Student: How does a binder grip a surface that combines an exposed strand edge, greasy side chains and helices rich in acidic residues?

Tutor: It has to satisfy backbone hydrogen bonds, nonpolar surface and charge together. Our target, an NADPH-dependent FMN reductase-like domain-containing protein, poses that problem to a 66-residue minibinder. All structures and outcomes here are computed predictions, not measurements.

Student: The target reads: MTKIAVLVGSLSRDSINKKLANNLESLMPEHVEIIYGRMDLPLFNYELESEFPQEARELKDVIEAADGVLLVSPEYNRTTTAVMKNAIDWASRPWGDNSFKGKPAGIVGASSGPLGTSQAQGHLRSVMVYLEAKLLGQPEVYLNGTTALDESGVVVEGSREFLQRYVDAFIAHVEAYK

The starting binder, our first template, reads: KKRRILVDVIEVGDIRVLILRDDDDGSDDYYVLIRDSNGRWTERRVRASDYDDVLRRVLELLREAR

Modelled complex:
């Protein structure tokens, strides 16, 4: 069994990136287990570390127990969302207890246009390298959700094979570190 | 199914236990993830009819991990 923690950088019920995560989940091999990380966390504040929020501790536990982590990021204002960054900040704390260190990781995203969250993903790669995650380098997924998803939020046939290649590469990357 | 839900987290000294179940109703299967004092994770599948039975099984697993 291979365990994947999936972190979706949106709290919206109809998020394009929740739809992307659902599509990626459906493409994963039978032996893969998925747990979604809880992303509705208090805003990170150093003062809260002495009374570490339970929901933030639970997120850290999910990431640490997983064999790999998949970041599914929207893009607001040319970077990742406050939701995603806040979750990363919590999971990197306390200092010396960084849940991403040595963790195989992937980054994907979908937007309402052709940029496909590419700027957000670039910033997230810099953050994940700093936190010493083991990032998958290729392939990259910059999905235009307006053309790649149908009205039901299901990936269209033309993009399905590409997403399947990503999933296969990501799982192989994770399993190489087990 | 492939999706798991976190049901509970239990901490006993340096041991941390995550209790997960499948994201479908009707399964009696729970998945108990245990982080030992060395930071190593192990998983056990537990079949239980109610949550009190899950907790009893977790206590048995913790005794075996000693």
């Amino acid at each position: 069994m291979t365990k994947i923690a999936v972190l979706v950088g949106s709290l919206s019920r109809d998020s394009i990136n929740k739809k992307l995560a659902n599509n990626l989940e459906s493409l994963m091999p039978e032996h893969v287990e998925i747990i979604y990380g809880r992303m509705d966390l208090p805003l990170f504040n150093y003062e809260l570390e002495s009374e570490f929020p339970q929901e933030a501790r639970e997120l850290k536990d999910v990431i640490e127990a997983a064999d790999g982590v998949l970041l599914v990021s929207p893009e607001y204002n040319r970077t990742t969302t406050a939701v995603m960054k806040n979750a990363i900040d919590w999971a990197s704390r306390p200092w010396g207890d960084n849940s991403f260190k040595g963790k195989p990781a992937g980054i994907v995203g979908a937007s309402s246009g052709p940029l496909g969250t590419s700027q957000a993903q670039g910033h997230l790669r810099s953050v994940m390298v700093y936190l010493e995650a083991k990032l998958l380098g290729q392939p990259e997924v910059y999905l235009n959700g307006t053309t790649a998803l149908d009205e039901s939020g299901v990936v269209v046939e033309g993009s399905r094979e590409f997403l399947q290649r990503y999933v296969d590469a990501f799982i192989a990357h994770v399993e190489a570190y087990k | 199914k492939k999706r798991r839900i976190l049901v509970d987290v239990i901490e006993v000294g340096d041991i941390r236990v995550l209790i997960l179940r499948d994201d479908d109703d009707g399964s009696d299967d729970y998945y108990v993830l245990i982080r030992d004092s060395n930071g190593r994770w192990t998983e056990r599948r537990v079949r239980a009819s109610d949550y009190d039975d899950v907790l009893r099984r977790v206590l048995e697993l913790l005794r075996e991990a000693r």

What about R3A+R16E+W41Y+E43L?

Tutor: Binder R3 reaches target N22, E25 and Y36, R16 pairs with target D61, W41 covers target E64 and A65, and E43 pairs with target K3. Predicted affinity decreases sharply, and the mutant cannot be placed reliably. Losing several salt bridges while putting an acid beside target D61 is a plausible cause.

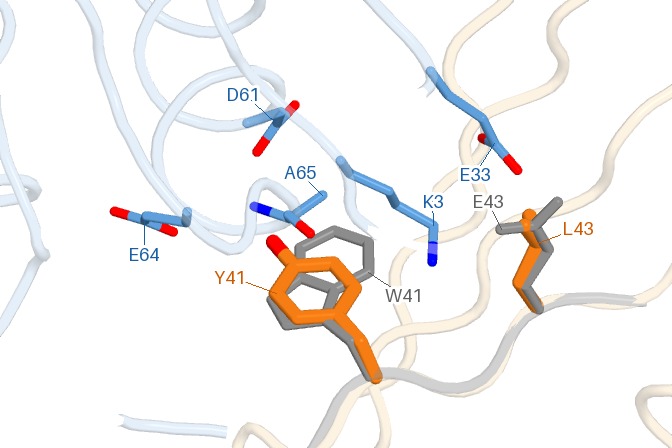
W41Y+E43L, overlaid on the template's pose near target K3, E33, E64 and A65, with old side chains gray, new ones orange and target residues blue. Here and below, any dashes link polar atoms that lie close in one sampled model; the text follows the consensus of the predictions, so the two can differ.

Student: And R4Q+V9T+R16F+E43Q?

Tutor: Binder R4, R16 and E43 form salt bridges with target E33, D61 and K3, while V9 grazes target E58 and D61. Predicted binding is reduced. Both glutamines hydrogen-bond to target K3 and E33, and T9 to target Q54, but F16 only skims D61. The new bonds may not repay the lost ones.

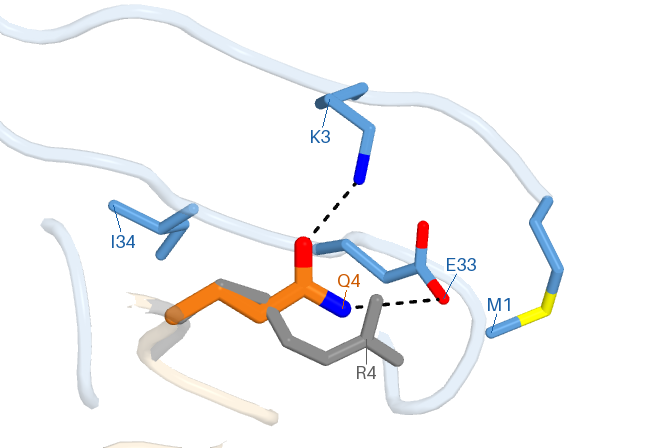
R4Q beside target K3, E33 and I34.

Student: What does K1S+R16H do?

Tutor: Binder K1 has no lasting partner, and R16 pairs with target D61 but lies near the like-charged target R57. The pair is expected to enhance affinity and becomes the template. S1 hydrogen-bonds to the backbone of target E25, M28 and P29, and nestles against M28, V32 and I34. H16 hydrogen-bonds to target D61 without repelling R57. Either replacement could be responsible.

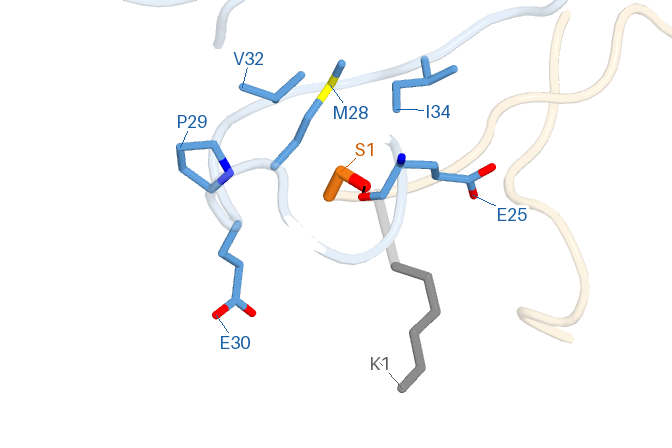
K1S near target E25, M28 and P29, with the old binder overlaid on the new pose.

Student: How about S1Y+R4T+L6K+L18R?

Tutor: Binder S1 holds that loop, R4 pairs with target E33, L6 touches target E58, and L18 lies against target D61 and V62. This is predicted to be strongly deleterious, with no dependable binding geometry. Even beside acids, the leucine sites may need nonpolar contact more than positive charge.

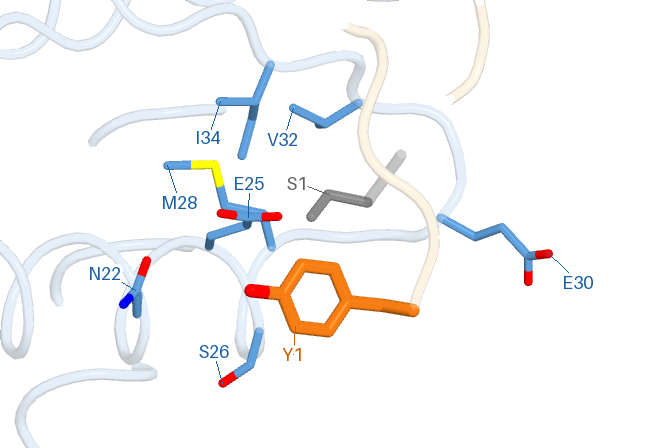
S1Y near target E25, M28 and V32, overlaid on the template's pose.

Student: And R3N+R4Q?

Tutor: These binder arginines pair with target E25 and E33. Predicted affinity decreases. N3 and Q4 hydrogen-bond to those same acids, but both salt bridges vanish, and asparagine seems too short to reach target N22 and Y36.

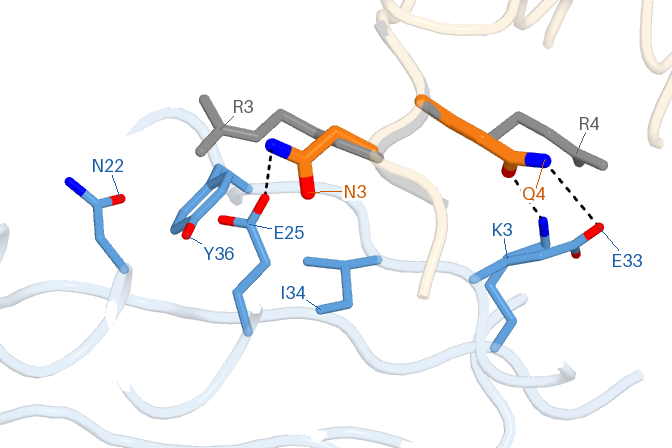
R3N+R4Q beside target N22, E25, E33 and Y36.

Student: What happens with K2E+R4Q+L33Y+R35K?

Tutor: Binder K2 bonds through its backbone to target V32 and I34, L33 brushes target K3 and A65, and R4 and R35 pair with target E33 and E64. Predicted binding is greatly reduced. The backbone bonds survive, K35 keeps its salt bridge, and Y33 rests on target K3. The contacts explain little, though making the binder more negative may suit this acidic site poorly.

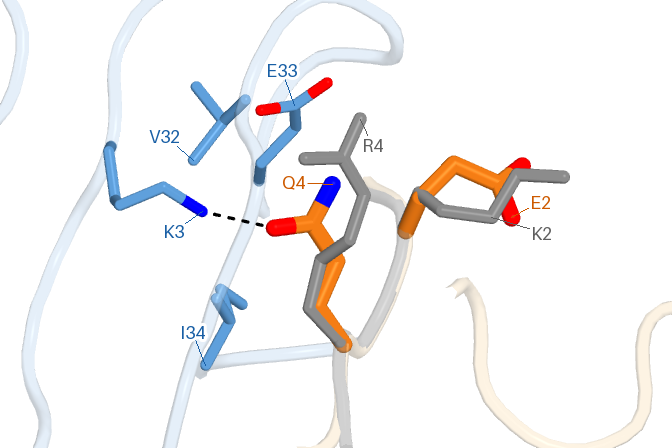
K2E+R4Q along target V32, E33 and I34.

Student: And S1M+L6I+R35N+W41N?

Tutor: Binder S1 grips the loop, L6 meets target E58, R35 pairs with target E64, and W41 spans target D61, E64 and A65. Predicted affinity decreases steeply, leaving the placement uncertain. Asparagine offers neither arginine's charge nor tryptophan's broad face, so the hold on that helix may suffer.

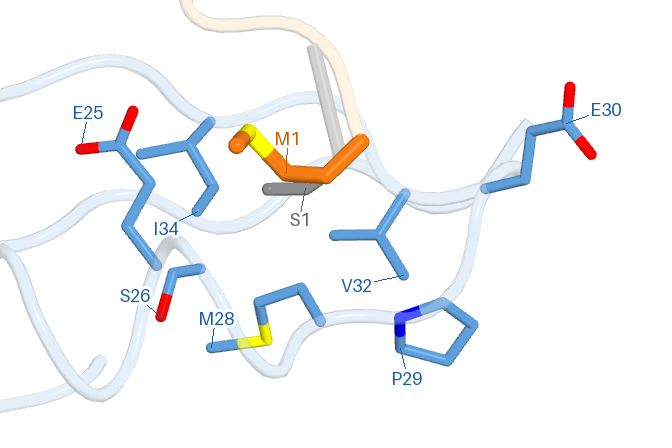
S1M near target E25, M28, P29 and V32.

Student: What about S1W+W41Y?

Tutor: Binder S1 bonds to the loop backbone, and W41 covers the helix around target E64. The pair is expected to reduce affinity greatly. W1 touches target E25, S26, M28 and I34, but of serine's hydrogen bonds only that to P29 remains. Y41 misses target D61, and binder R3 no longer lies against target E25. Bulk at position 1 may crowd the loop.

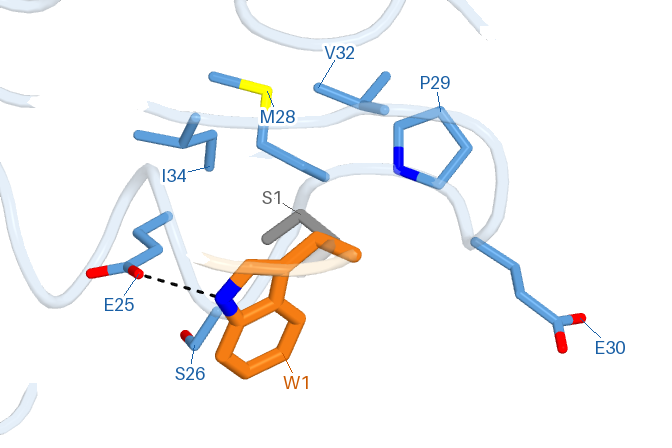
S1W beside target E25, S26, M28 and P29.

Student: And S1Y+K2S?

Tutor: Binder S1 and K2 bond to the backbone of the target's loop and edge strand. This is predicted to be deleterious. S2 preserves the strand pairing, and Y1 hydrogen-bonds to target E25 but loses the backbone bond to M28. Binder R3 again loses close contact with E25, suggesting that a ring at position 1 disturbs it.

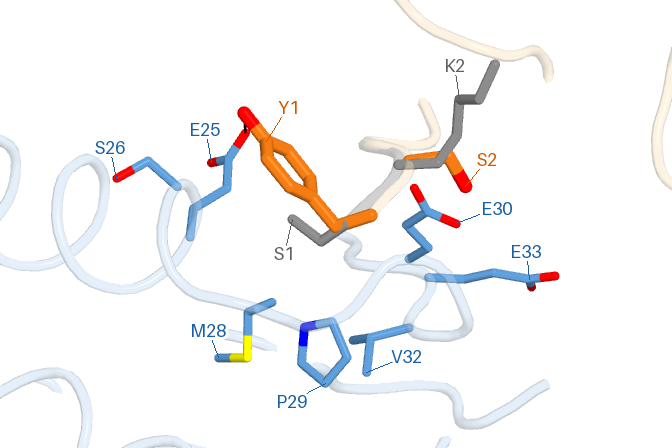
S1Y+K2S near target E25, M28, P29 and V32.

Student: How does L33S+E43D fare?

Tutor: Binder L33 only brushes target K3 and A65, while E43 pairs with K3 near the like-charged target E33. Predicted binding is essentially unchanged, so the template stays. S33 still grazes K3 and D43 keeps the salt bridge, which probably explains the tolerance.

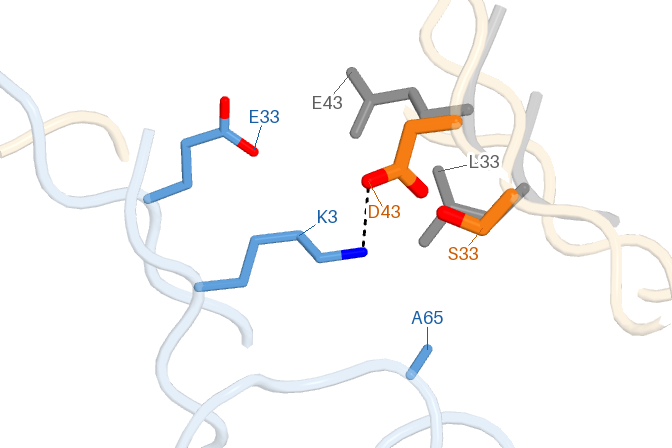
L33S+E43D near target K3, E33 and A65.

Student: And K2R+R3M+E11K+L20V?

Tutor: Binder K2 pairs with the target strand, R3 and E11 form salt bridges with target E25 and R57, and L20 grazes target I35. Predicted affinity decreases markedly. R2 and V20 behave like their predecessors, but M3 retains only target Y36, and K11 has no steady partner. The lost charge pairs are the likely cost.

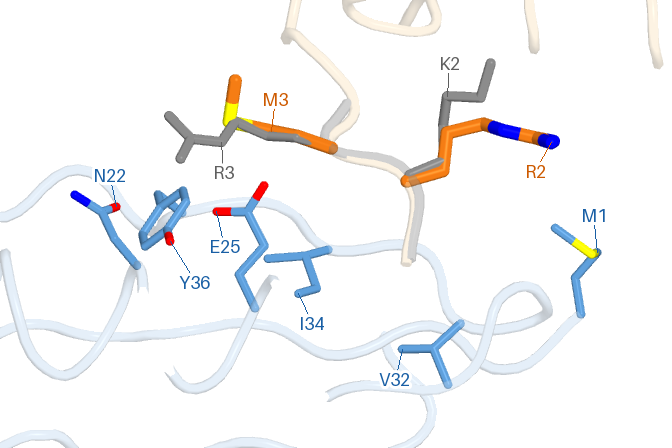
K2R+R3M near target N22, E25, V32 and Y36.

Student: What about K2V+R3M+V9N+W41N?

Tutor: Binder K2 lines the target strand, R3 holds target N22, E25 and Y36, V9 touches target E58, and W41 covers target D61, E64 and A65. Predicted binding is much reduced, and no trustworthy arrangement emerges. Giving up both R3 and W41 may loosen opposite ends of the interface.

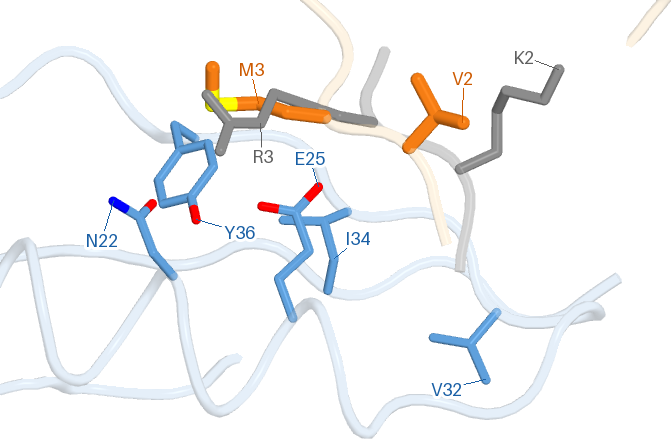
K2V+R3M near target E25, V32, I34 and Y36.

Student: And R3N+L20Y+L33V+E43T?

Tutor: Binder R3 and E43 pair with target E25 and K3, while L20 and L33 lightly touch target I35 and K3. This is predicted to be highly deleterious, with the binder's position unresolved. Neither asparagine nor threonine can form a salt bridge, and tyrosine might crowd I35.

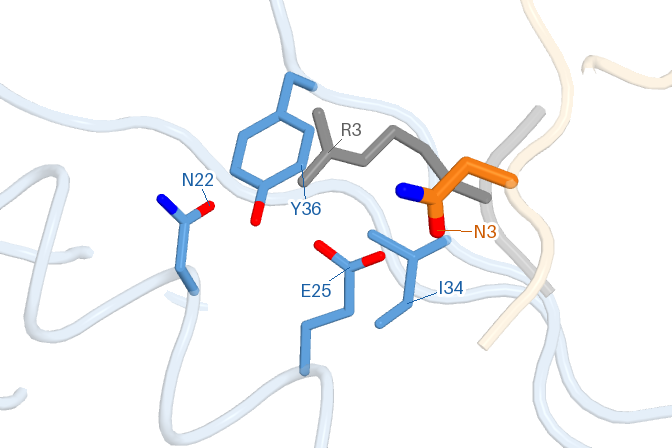
R3N near target N22, E25 and Y36, overlaid on the template's pose.

Student: What does S1D+E11M do?

Tutor: Binder S1 bonds to the target loop, and E11 pairs with target R57. The change is expected to reduce affinity. D1 loses the loop bonds and sits near the like-charged target E25, while binder K2 loses its bond to target V32. M11 merely rests against R57. Repulsion may dislodge the binder's tip.

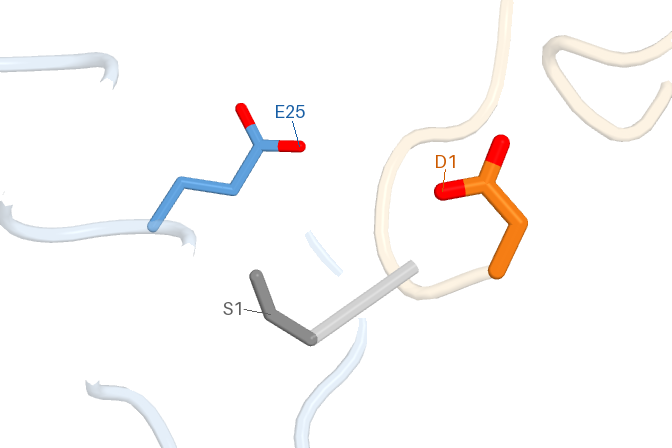
S1D near target E25, with the old binder overlaid on the new pose.

Student: And R4L+V9S+R35K+R45I?

Tutor: Binder R4 and R35 pair with target E33 and E64, V9 touches target E58, and R45 has no steady partner. Predicted affinity increases, making this the template. L4 keeps the backbone bond to target I34 and leans on E33, so that salt bridge appears dispensable. S9 and K35 retain their partners, I45 gains none, and binder L20 and E43 settle against target I35 and K3. Closer nonpolar contact may help, but no replacement is isolated.

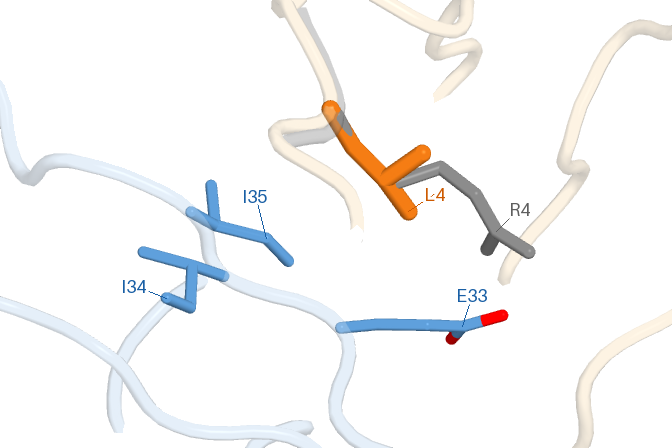
R4L beside target E33, I34 and I35.

Student: How about L4M+L6I+D22V+I45R?

Tutor: Binder L4 lies against target E33 and L6 against target E58, while D22 and I45 have no steady target contact. Predicted binding is improved, and all four carry forward, restoring R45. M4 now spreads across target E33, I34 and I35, and I6 also reaches I35. V22 and R45 make no lasting contact. Covering the greasy I35 is a likely benefit.

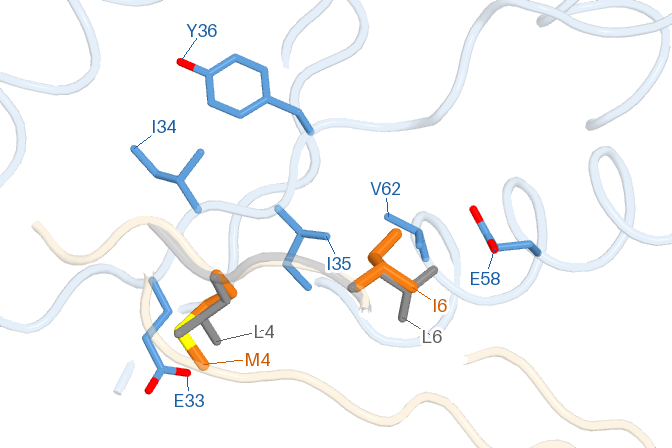
L4M+L6I near target E33, I34, I35 and E58.

Student: And D24G+L62I?

Tutor: Binder D24, in a loop, and L62, in the helix, have no steady target contact. The pair is predicted to be beneficial and is kept. G24 and I62 gain no partners, so contacts do not explain the result, although glycine might ease the turn.

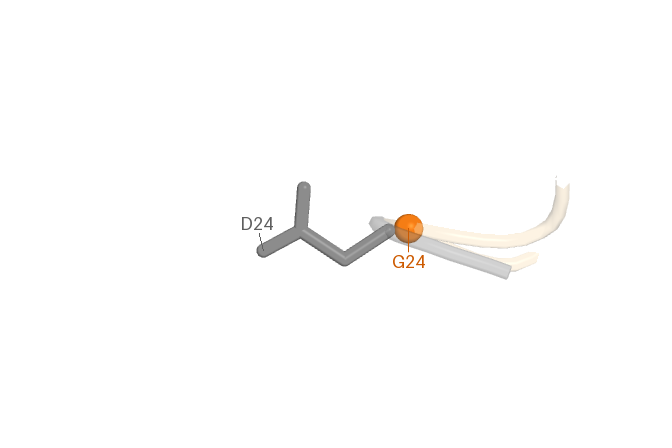
D24G, with no target residue close enough to be drawn.

Student: Which design is best overall?

Tutor: That last mutant, whose predicted binding is greatly improved over the start, with a confidently modelled interface: SKRMIIVDSIEVGDIHVLILRVDGDGSDDYYVLIKDSNGRWTERRVRASDYDDVLRRVLELIREAR

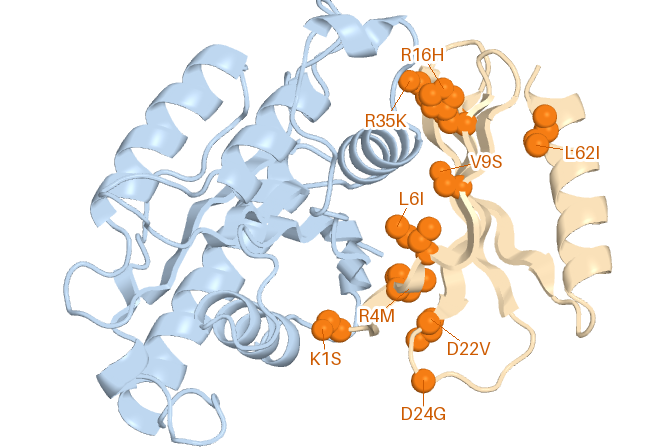
The final complex, with the target pale blue, the binder pale orange and side chains that differ from the start as orange spheres.

Student: So what does this target want?

Tutor: The predictions favor pairing the backbone of binder positions 2 and 4 with target V32 and I34. Around that, they favor a small serine at 1 for the target loop, arginine at 3 for target N22, E25 and Y36, and nonpolar residues at 4, 6 and 20 over target I35. Along the target helix they favor histidine at 16 between R57 and D61, leucine at 18 against V62, a positive residue at 35 for E64, and tryptophan at 41. Acids at binder 11 and 43 suit target R57 and K3.

They disfavor bulk or negative charge at binder position 1, giving up R3 or W41, and charging the leucine sites at 6 and 18. Since every mutant combines replacements, each of these preferences remains an inference.